# Design review: an antibody Fv against Enhancer of rudimentary

The target was Enhancer of rudimentary from Mucoromycotina.

Target sequence: MSFHTILLVQPTNGANRTYSDFETIAATLDHVASLFEQKLQRENPRSGQIQYRAEDLFRFIDSYKEFVALVFDQTTQAYLPRDKEWIKDRLLAHFSQQNSAPSKHHNQSQQRQQQNNRSQSGRRW

Starting Fv, with its heavy chain (HC) and light chain (LC) each numbered sequentially: VH: EVQLVQSGAEVKKPGSSVKVSCKASGYTFGSRYMHWVRQAPGQGLEWIGEINPGNGDTKYNQKFKDRATLTVDKSTSTAYMELSSLRSEDTAVYYCARSLIKPFNNQFDVWGQGTLVTVSS VL: DIQMTQSPSSVSASVGDRVTITCKASQSIHMLLAWYQQKPGKSPKLLIYSANTLQSGVPSRFSDSGSGTDFTLTISSLQPEDFATYFCQQYFLLPPTFGGGTKVEIK

Every gain, loss or lack of change described here was estimated by computation, as was every structure, and none was measured.

## CDR-H3 around HC P103

The first mutant, HC P103A, ranked lower than the starting design, which stayed as the template, the best design so far. The proline had rested against target Y52 and R53. Alanine offers less surface and frees the backbone, so it may have loosened the loop, but the mutant could not be placed reliably on the target.

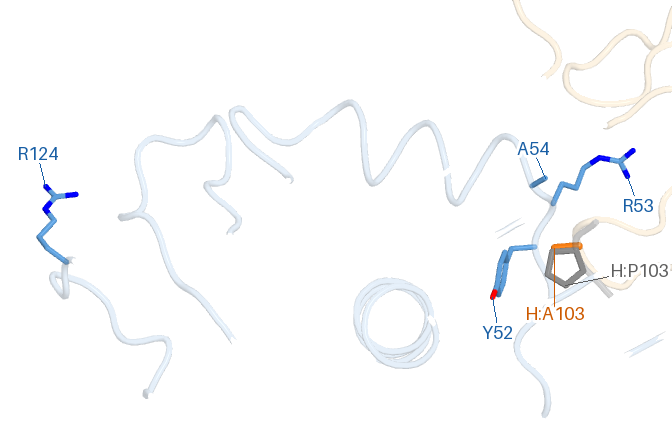
HC P103A is shown with target Y52, R53, A54 and R124, with the old side chain in gray, the new one in orange and target residues in blue. The close-ups each come from a single predicted structure, whose polar contacts are dashed; the text follows the consensus of the predictions, so the two can differ.

Next door, HC K102R was predicted to be harmful. The lysine had only grazed target N99, and the arginine mutant gave no dependable pose. Since both side chains are positive, the size or shape of arginine may have mattered, although that faint contact did not explain the loss.

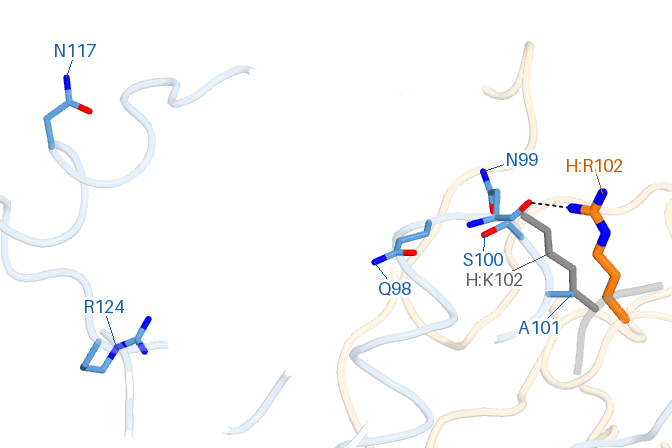
HC K102R is shown with nearby target residues, including Q98, N99 and S100.

With HC P103I, computed binding went down sharply. No trustworthy pose emerged to show whether isoleucine could take over the contacts with target Y52 and R53. Both a smaller and a larger nonpolar residue had now fallen short, suggesting that the position depended on the ring shape or backbone constraint of proline.

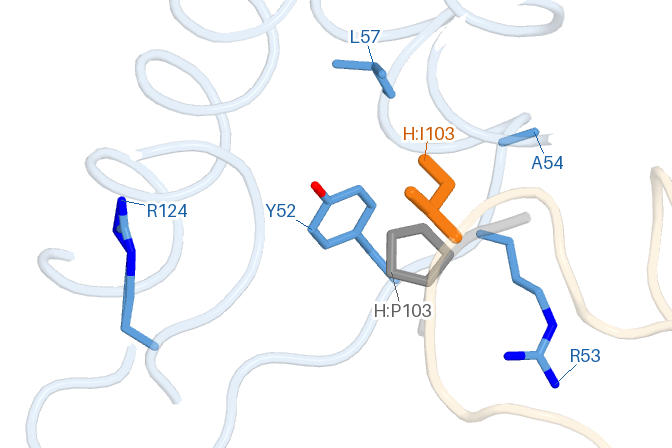
HC P103I is shown with target Y52, R53, A54, L57 and R124.

## CDR-L1 and CDR-L2 along the target helices

LC H30V ranked far lower than the template. In CDR-L1, the histidine had lain against target F58, K88 and L92, whereas the placement of the mutant was uncertain. A short, branched valine probably could not cover this mixed aromatic, charged and aliphatic surface as a flat, polar ring did.

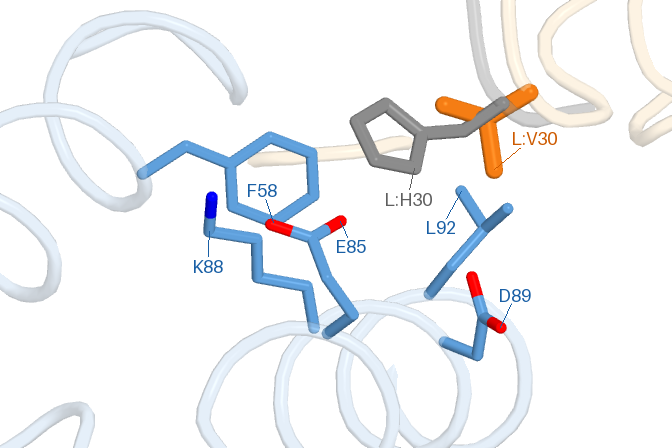
LC H30V is shown with target F58, E85, K88, D89 and L92.

The predicted effect of LC S50K, in CDR-L2, was strongly negative. Serine had made only marginal contact with target S96, and the lysine mutant had no well-defined binding pose. A long, charged side chain may have been hard to accommodate there, but the contacts left the cause open.

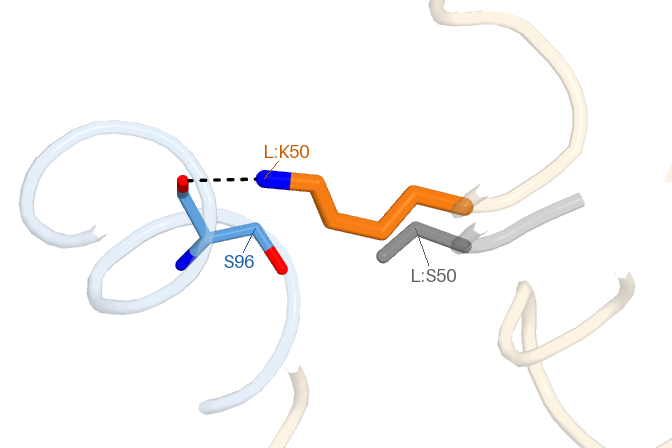
LC S50K is shown with target S96.

## The light chain near target R53 and L92

LC P96F, in CDR-L3, ranked far higher and became the template. Proline had made no consistent contact with the target, and phenylalanine just reached target R53. Meanwhile, HC Y33 gained a hydrogen bond to that arginine, and HC N106 stopped packing against it. The new ring's slight contact seemed too little to account for so large a gain. The benefit may have been indirect, with the replacement of proline letting the neighbouring loops settle differently around the arginine.

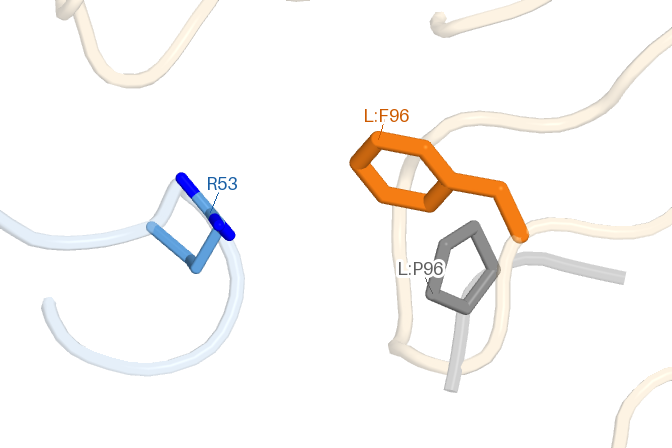
LC P96F is shown with target R53.

On this new template, LC M31V was predicted to be damaging and was not kept. Methionine and valine both packed against target L92 from CDR-L1, so no lost partner explained the drop. The longer, more flexible methionine may simply have fitted the leucine better.

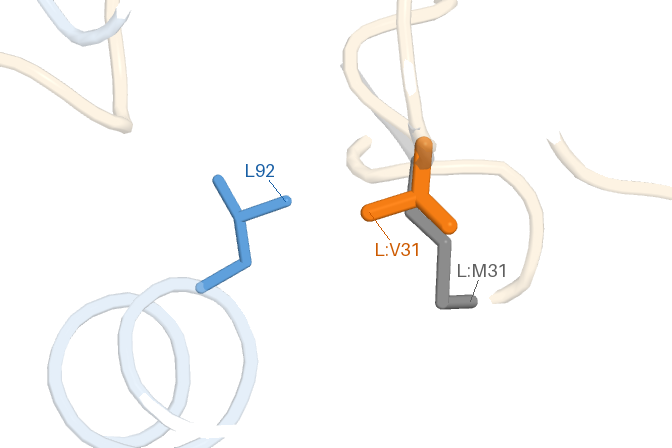
LC M31V is shown with target L92.

Computed binding went up with LC F96D, and this mutant became the template. Where phenylalanine had brushed target R53, aspartate formed a salt bridge, giving the arginine an acidic partner alongside HC E50. The pose also shifted. HC Y33 and HC E50 now packed against target Q51, and HC N55 hydrogen-bonded to the backbone of target Q49. In exchange, HC Y33 gave up its hydrogen bond and packing with target R53, and HC N52 lost its hydrogen bond to target Q51.

Two very different residues had thus improved on proline at LC 96. A plausible reading was that removing proline helped in itself and that a complementary charge added more, although the salt bridge could not be separated from the change in pose.

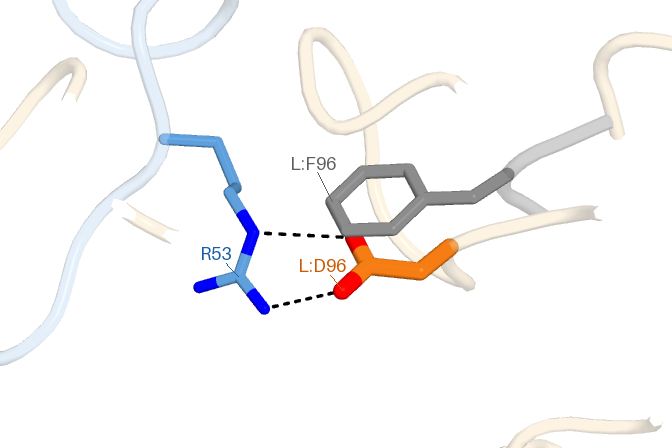
LC F96D is shown with target R53.

## CDR-H1 and the contacts around target L92

HC R32Y was predicted to be tolerated, ranking about level with the template, which was retained. Neither residue held a stable target contact from this CDR-H1 position. Elsewhere, HC N52 came to lie against target Q51 as HC E50 and HC K59 left it, and HC D57 lost a hydrogen bond to target S47. The contacts along this target loop could apparently rearrange at little net cost.

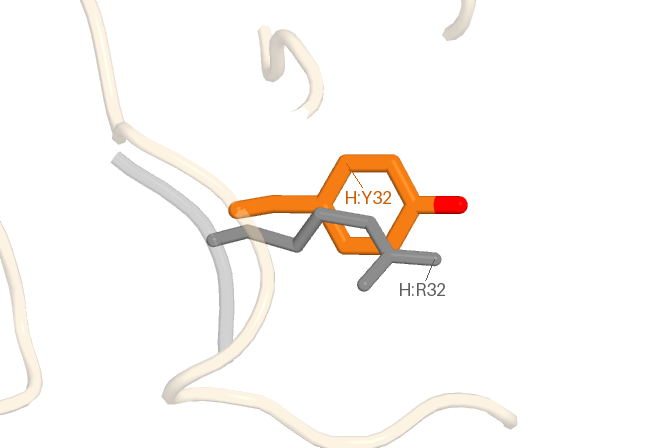
HC R32Y is shown, with no target residue close enough to be drawn.

HC F104Y, in CDR-H3, sent computed binding steeply down. Phenylalanine had nestled among target A54, L57, F58, L91, L92 and F95, a hydrophobic patch formed by helices. Tyrosine kept part of that packing but lost target F58 and L91. Its only addition is a hydroxyl, which needs room and is costly to bury without a polar partner, so it probably kept the ring from seating as well.

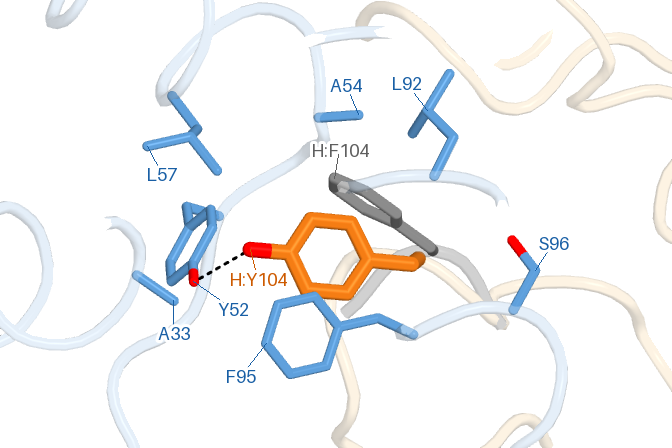
HC F104Y is shown with surrounding target residues, including A54, L57, L92 and F95.

LC L32Q ranked lower than the template. The CDR-L1 leucine had packed against target L92, and glutamine touched both that residue and target A54. Farther away, HC N55 lost its hydrogen bond to the target Q49 backbone, and HC K59 lost contact with target Q51. Those losses, or the cost of placing a polar amide on a nonpolar surface, may have outweighed the extra reach.

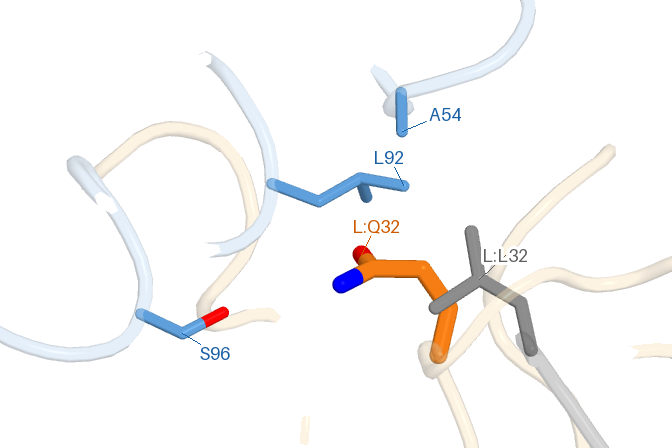
LC L32Q is shown with target A54, L92 and S96.

The predicted effect of HC G30T was neutral, and the template kept its glycine. Neither residue engaged the target consistently, which suggested that this part of CDR-H1 had room for a small side chain but gained nothing from it.

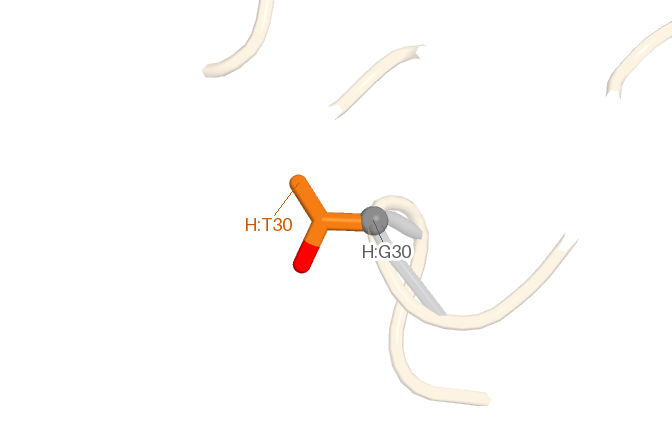
HC G30T is shown with the old binder laid onto the new pose and no target residue near enough to be drawn.

## The CDR3 loops at target E55 and Q49

LC L93W was predicted to be very harmful. Tryptophan sat against target E55, as leucine had, and LC Y91 even gained a backbone hydrogen bond to target R53. These contacts did not account for the large decline. One possibility was that the bulky indole strained the fit of CDR-L3.

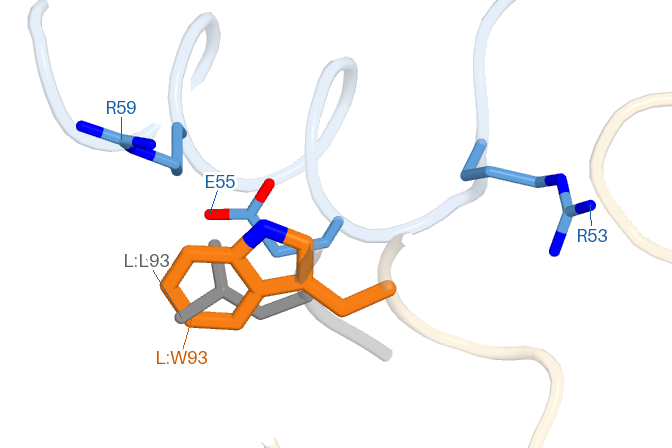
LC L93W is shown with target R53, E55 and R59.

HC I101H was predicted to be harmless but brought no advantage, so it was not carried forward. Histidine packed against target Q49, which isoleucine had only skimmed, while HC E50 and HC K59 lost their contacts with target Q51. The gain and the losses may have roughly cancelled.

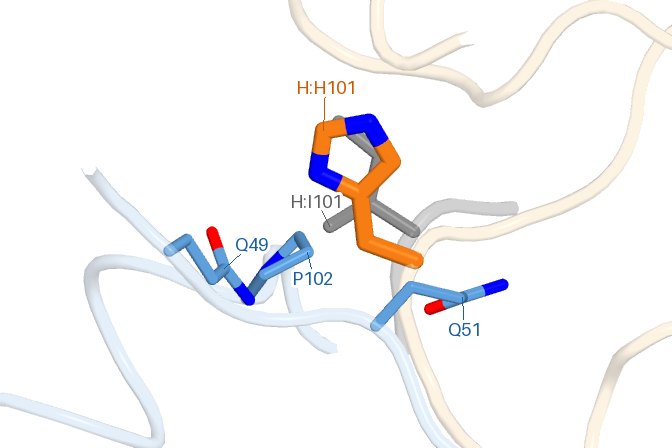
HC I101H is shown with target Q49, Q51 and P102.

## The interface as a whole

The best design of the series was the LC F96D mutant, which differed from the start only by the net edit LC P96D. It ranked far higher than the start, and its interface was predicted with moderate confidence.

Final Fv: VH: EVQLVQSGAEVKKPGSSVKVSCKASGYTFGSRYMHWVRQAPGQGLEWIGEINPGNGDTKYNQKFKDRATLTVDKSTSTAYMELSSLRSEDTAVYYCARSLIKPFNNQFDVWGQGTLVTVSS VL: DIQMTQSPSSVSASVGDRVTITCKASQSIHMLLAWYQQKPGKSPKLLIYSANTLQSGVPSRFSDSGSGTDFTLTISSLQPEDFATYFCQQYFLLPDTFGGGTKVEIK

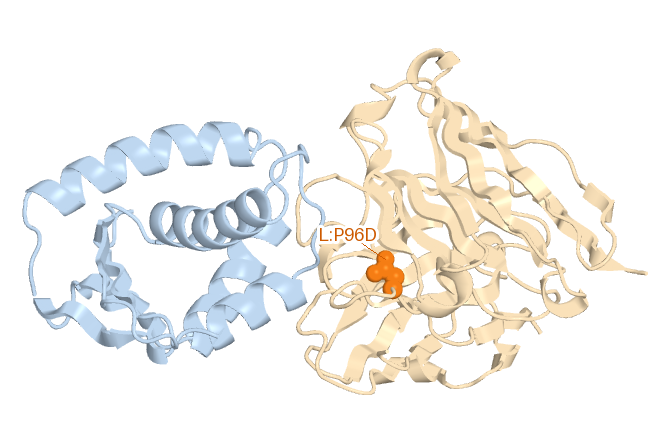
The whole final complex is shown with the target in pale blue, the binder in pale orange and the side chain changed by LC P96D as orange spheres.

The predictions favored a binder that met target R53 with acidic side chains and the target helices with nonpolar ones. HC E50 and LC D96 formed the salt bridges, while LC L94 and HC N106 packed against the same arginine. On the helices, the preferred residues were phenylalanine at HC 104 in the hydrophobic patch, histidine at LC 30 against target F58 and L92, methionine at LC 31 and leucine at LC 32. LC F92, which was never varied, covered target A54, E55 and F58. Proline was favored at HC 103, beside target Y52, and leucine at LC 93, beside target E55.

The edits tried at HC 30, 32 and 101 made little difference. The predictions argued against proline at LC 96, added polarity at HC 104 or LC 32, valine at LC 30 or 31, replacement of HC P103, and the larger residues tried at HC 102, LC 50 and LC 93.